# Minibinder design against a Sulfolobales 3-hydroxybutyryl-CoA epimerase

The binder covered a patch of β-strands and the loops around them on a 3-hydroxybutyryl-CoA epimerase from Sulfolobales. It was a 70-residue minibinder that met this surface mainly through its second and third helices. All structures and binding changes here were computed, not measured.

Target sequence: MISDVRDAKQKEIAEVLKQLDMLTKMTGLPIYPEPKTGNPLWSDVRELDLRYQIPVKKISKFFDELKKGKVLATRCSKCGTVYFPPQDDCPKCKTSNLEWKEIQGEGEILTFTVISVKPPSFAHYPDYVVGIARFGDVNVTAWVDGPREKIKVGSRVKLDVSKREPEGYITYRLILV

Starting binder: HLDYLIERLKRISRVIDKFDEEKRKNGKKLIQLLEEELRQASSDSGASFFLRQIIEDVIINYNYYYDKYR

Mutations always refer to the binder. Each mutant was built on and compared with the reference, the best design up to that point.

## 1. S48I+Q53F+Y64M

S48I+Q53F+Y64M was expected to leave binding about as it was. On helix 3, F53 kept the glutamine's packing against target R46 and added contact with target D44 and a backbone hydrogen bond to R46. M64 replaced tyrosine against target V117, while I48 lost the serine's marginal contact with target P85. The starting design remained the reference.

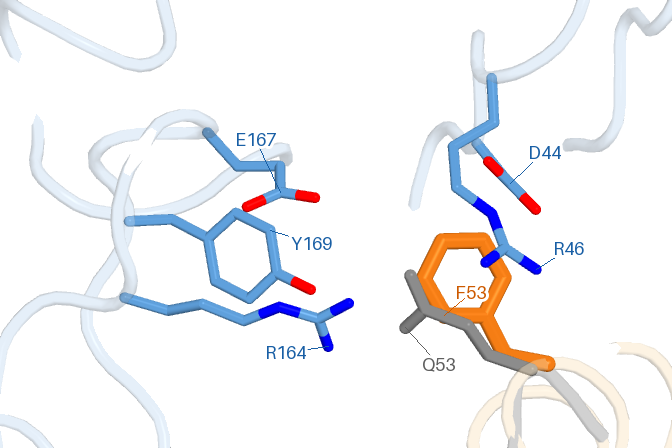
Q53F near target D44 and R46, with the old side chain gray, the new one orange and target residues blue. These views use one predicted model apiece and draw its polar contacts as dashes; the discussion ignores those that don't recur across predictions.

## 2. L33R+Q40F+A47L

The L33R+Q40F+A47L variant showed far poorer predicted binding and was dropped. In the reference, L33 lay against target L110 and I132, the Q40 backbone hydrogen-bonded to target Q87, and A47 touched target P85. The mutant could not be placed reliably, so its contacts were unknown. Putting a charge beside the target's aliphatic side chains was one plausible cost.

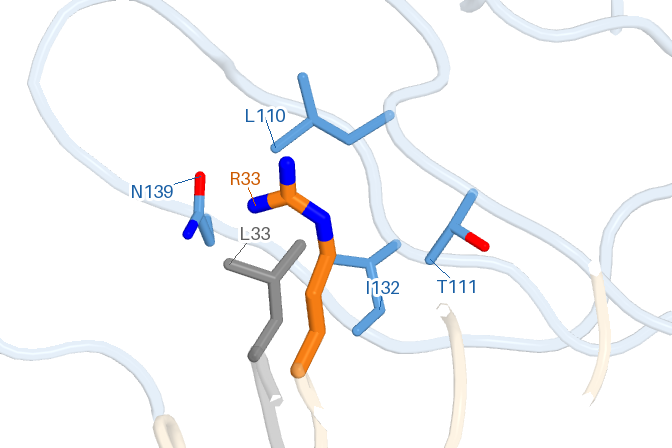
L33R with target L110, T111, I132 and N139.

## 3. L30I+L34G+Y62R

For predicted binding, L30I+L34G+Y62R was highly detrimental, and it was discarded. L30 and L34 of helix 2 had both rested on target I132, with L30 also reaching T111 and T113, while Y62 had hydrogen-bonded to target T113. No dependable pose emerged. Glycine removes a side chain and tends to destabilize helices, which may have contributed.

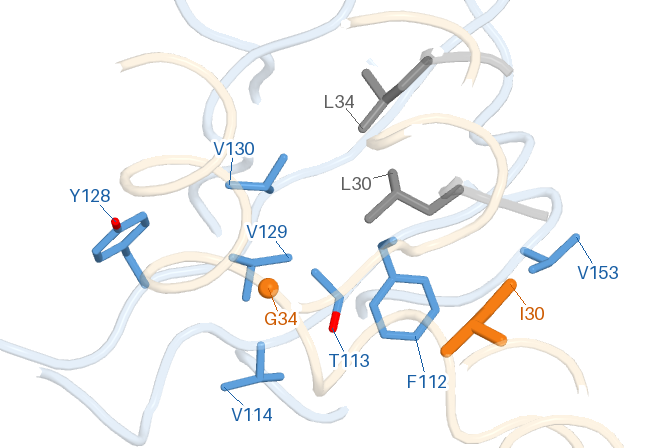
L30I+L34G laid onto the reference pose, near target F112, T113 and V130.

## 4. L51W+E56L+N61F

Introducing L51W+E56L+N61F lowered predicted binding, so the reference stood. On helix 3, W51 kept the leucine's contact with target P85 but lost T141. L56 packed against target Y52, where glutamate had made a hydrogen bond. F61 still touched target I115 but could not reproduce the asparagine's hydrogen bonds to the S116 and V117 backbone. The added hydrophobic bulk apparently did not repay these losses.

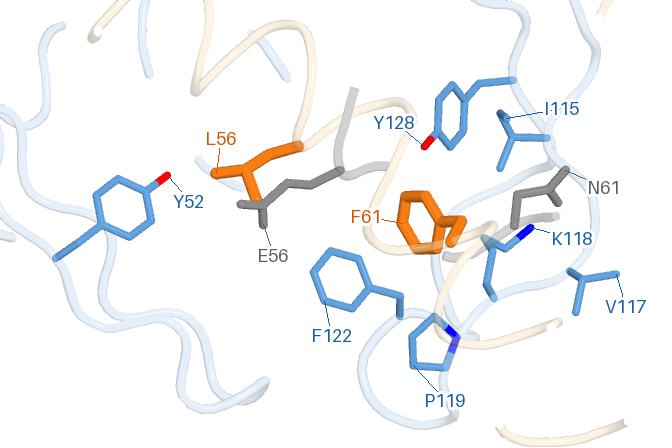
N61F+E56L with target Y52, I115 and V117.

## 5. K28L+L30M

K28L+L30M was expected to improve binding and became the reference. M30 retained the leucine's contacts with target T111, T113 and I132 and extended to F112 and V130. Methionine's longer, flexible side chain probably fitted the strand surface more fully. Position 28 had no lasting target contact before or after, although an indirect contribution could not be excluded.

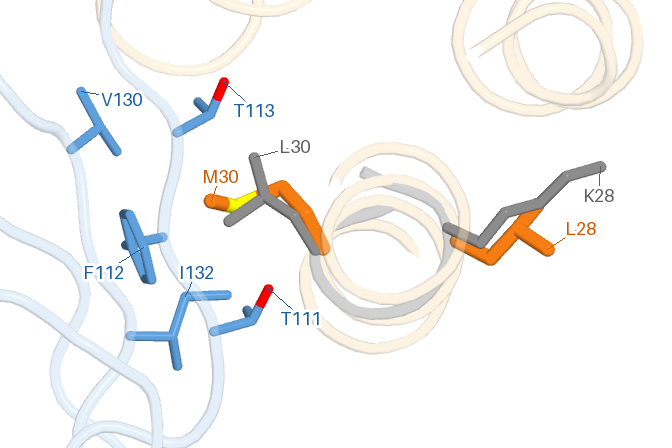
L30M+K28L with target T111, F112, T113, V130 and I132.

## 6. A41H+A47L

The A41H+A47L variant showed essentially unchanged predicted binding and was not kept. In the loop after helix 2, A41 had only grazed target Q87, whereas H41 packed against it and hydrogen-bonded to the P85 backbone. L47 reached beyond target P85 to I59 and P86. These gains may have been offset by lost hydrogen bonds from binder Q40 and S42 to target Q87 and D89.

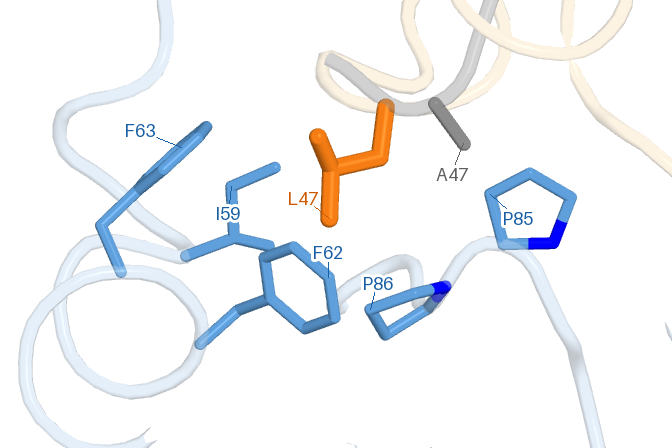
A47L with target I59, P85 and P86.

## 7. L33F+F50A

As far as predicted binding went, L33F+F50A was detrimental, and it was rejected. F33 kept the leucine's contacts with target L110 and I132 and added T111. On helix 3, F50 had sat against target W42, F62, T171 and Y172, but alanine reached only Y172. Removing the ring from this aromatic cluster seemed the likelier cause.

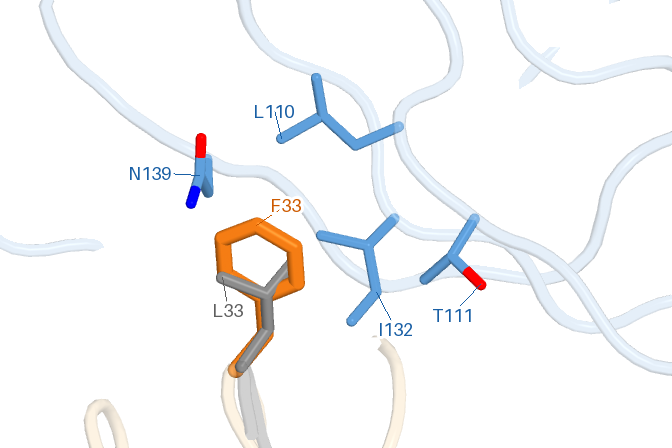
L33F with target L110, T111 and I132.

## 8. L33R+A47K+F50K

Introducing L33R+A47K+F50K sharply lowered predicted binding, and the reference was retained. R33 still lay on target L110 and I132, now bringing a charge to them, and K47 added target Q87 to the alanine's P85 contact. K50 hydrogen-bonded to target T171 but gave up W42 and F62 and approached the like-charged R164. Lost aromatic packing and charge repulsion probably both mattered.

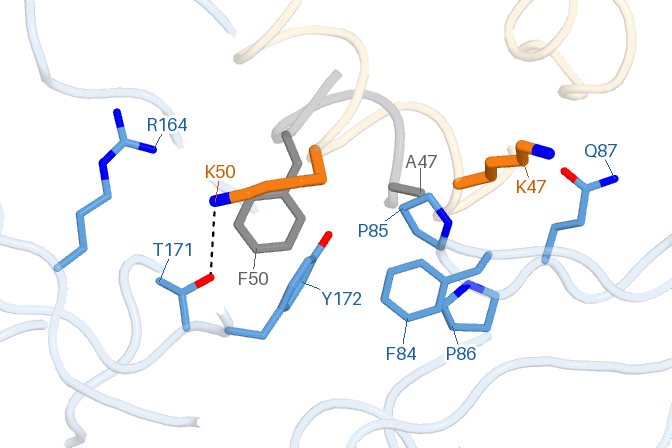
F50K+A47K with target P85, Q87, R164, T171 and Y172.

## 9. A41H+N61E

A41H+N61E was expected to strengthen binding and became the reference. H41 again gripped target P85 and Q87. N61 had hydrogen-bonded to the backbone of target V114 and S116. E61 bonded to the S116 and V117 backbone and the S116 side chain, while packing along V114, I115 and S116. A carboxylate suits such a row of hydrogen-bond donors. Since A41H had brought no gain alongside A47L, N61E was the likelier contributor, though neither was tested alone.

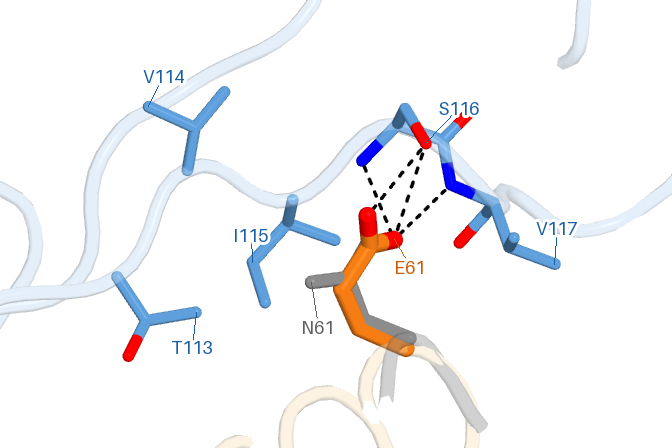
N61E with target V114, I115, S116 and V117.

## 10. Q40K+Y64D

The Q40K+Y64D variant showed about the same predicted binding and was set aside. At the end of helix 2, K40 replaced the glutamine's glancing contacts with packing against target T81 and Y83 and a hydrogen bond to the V82 backbone. D64 touched target V117 as tyrosine had, suggesting that this contact did not require a ring.

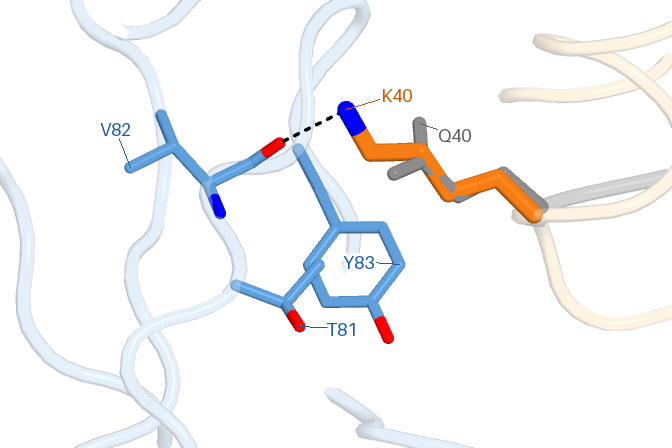
Q40K with target T81, V82 and Y83.

## 11. I16V+I60N+Y64D

For predicted binding, I16V+I60N+Y64D was beneficial, and it became the reference. Position 16, on helix 1, stayed clear of the interface. N60 only brushed target V117, which isoleucine had packed against, and D64 kept the tyrosine's contact with it. The contacts did not explain the gain, and no single mutation could be credited.

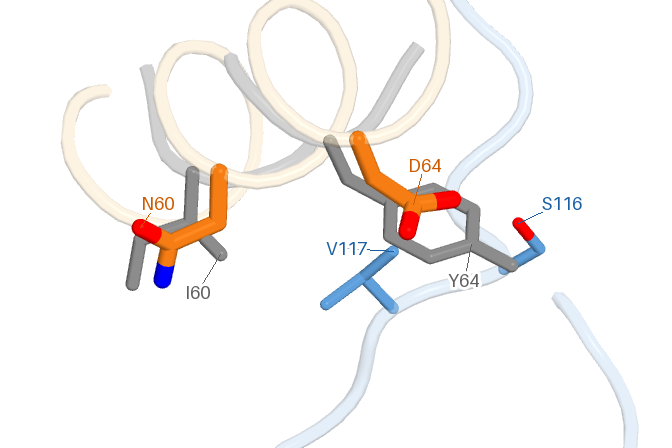
Y64D+I60N with target S116 and V117.

## 12. E37Q+Q53E

Introducing E37Q+Q53E left predicted binding largely intact, and the reference stayed. E37 had made little contact, whereas Q37 hydrogen-bonded to target T141 and the backbone of F84 and N139. E53 exchanged the glutamine's hydrogen bonds to target D44 and R46 for salt bridges with R46 and R164. It also came near target E167, whose negative charge may have cancelled the benefit.

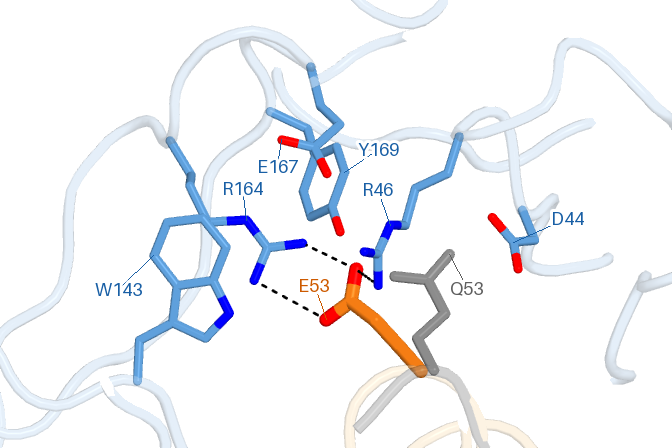
Q53E with target D44, R46, R164 and E167.

## 13. E37Q+D44G

E37Q+D44G was expected to make little difference to binding and was not adopted. Q37 again gained hydrogen bonds to target T141 and the F84 backbone, while the binder's loop position 44 stayed off the target as either residue. The extra bonds perhaps only repaid the cost of displacing water.

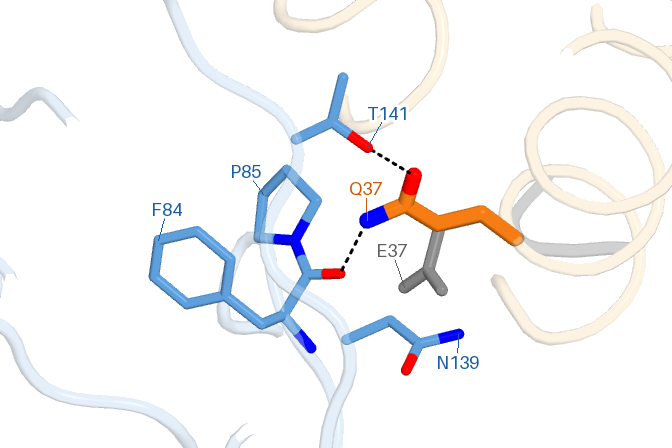
E37Q with target F84, P85, N139 and T141.

## 14. K29Q+L34A+F50D

The K29Q+L34A+F50D variant showed much poorer predicted binding and was dropped. Q29 kept the lysine's contact with target T111, but A34 scarcely reached target I132, where leucine had packed. D50 left the phenylalanine's site on target F62, F63 and P85, forming a salt bridge with R164 and a hydrogen bond to Y172. These polar contacts apparently could not replace the hydrophobic packing lost on both helices.

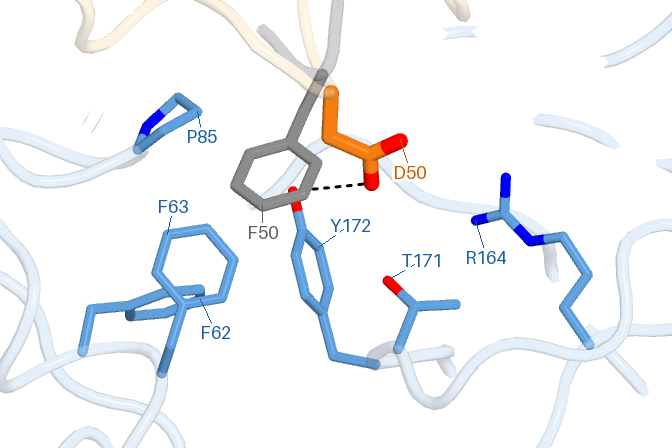
F50D with target F62, F63, P85, R164 and Y172.

## 15. F49K+V58I+D64L

As far as predicted binding went, F49K+V58I+D64L was detrimental, and it was rejected. F49 had packed against target I54, but lysine only skimmed target Y52 and Q53, and the neighboring binder F50 lost target F63. Position 58 remained marginal to the interface, and L64 kept the contact with target V117. Loss of the F49 ring was the most plausible cause.

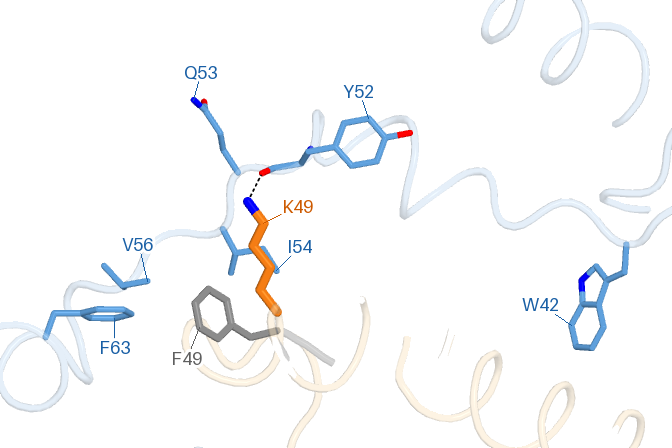
F49K with target Y52, Q53, I54 and F63.

## 16. K29L+Q53E

Introducing K29L+Q53E left predicted binding roughly unchanged, so it was not kept. L29 lay on target T111 as lysine had. E53 again traded the glutamine's hydrogen bonds for salt bridges with target R46 and R164, close to E167. This mixed-charge patch seemed to offer glutamate no net advantage.

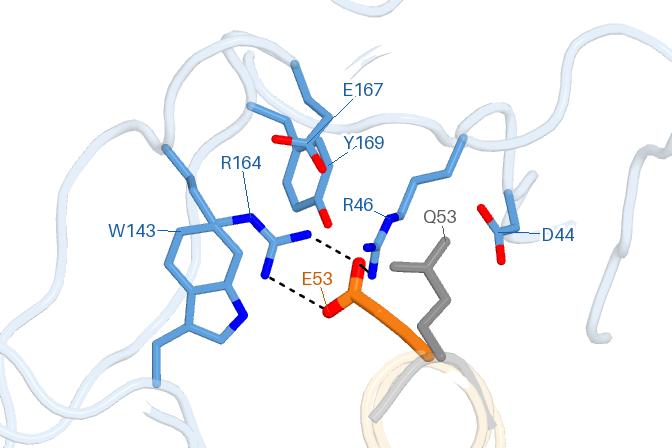
Q53E with target R46, R164 and E167.

## The final design

Mutant 11 was the best overall, carrying I16V+K28L+L30M+A41H+I60N+N61E+Y64D. Its predicted binding was far better than that of the starting design, and its interface was modelled with confidence.

Final binder: HLDYLIERLKRISRVVDKFDEEKRKNGLKMIQLLEEELRQHSSDSGASFFLRQIIEDVINEYNDYYDKYR

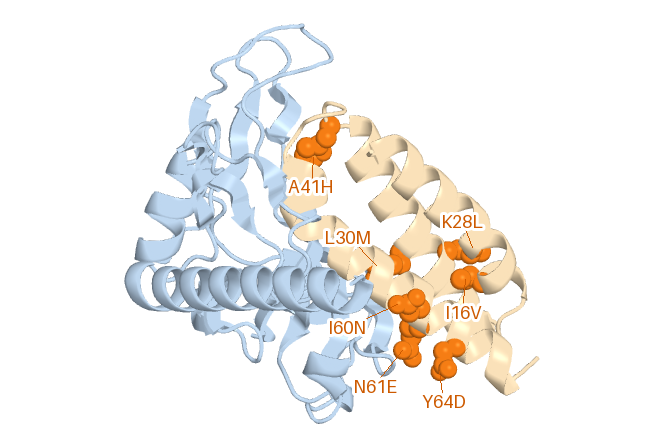
The final complex, with the target pale blue, the binder pale orange and side chains that differ from the start as orange spheres.

## What the target wants from a binder

The predictions favored two hydrophobic anchors. On helix 2, binder M30, L33 and L34 covered target L110, F112, V130 and I132. On helix 3, F49 and F50 met target I54, F62, F63 and P85, with binder L51 and I54 packing against target T141.

Around these anchors, they favored polar side chains. E61 bonded to the target's S116–V117 backbone, and H41 to that of P85. Binder D57, paired with target R46 and Y128, was present throughout but never tested. Binder positions 29, 53 and 64 appeared tolerant, and extra contacts at 37 and 40 brought no clear gain.

The predictions argued against shrinking L34, putting arginine at 33, replacing F49 or F50 with small or charged residues, and adding aromatic bulk at 51 and 61. All of these were tested in combination, so the case was strongest at position 50, where every mutant lacking phenylalanine fared worse.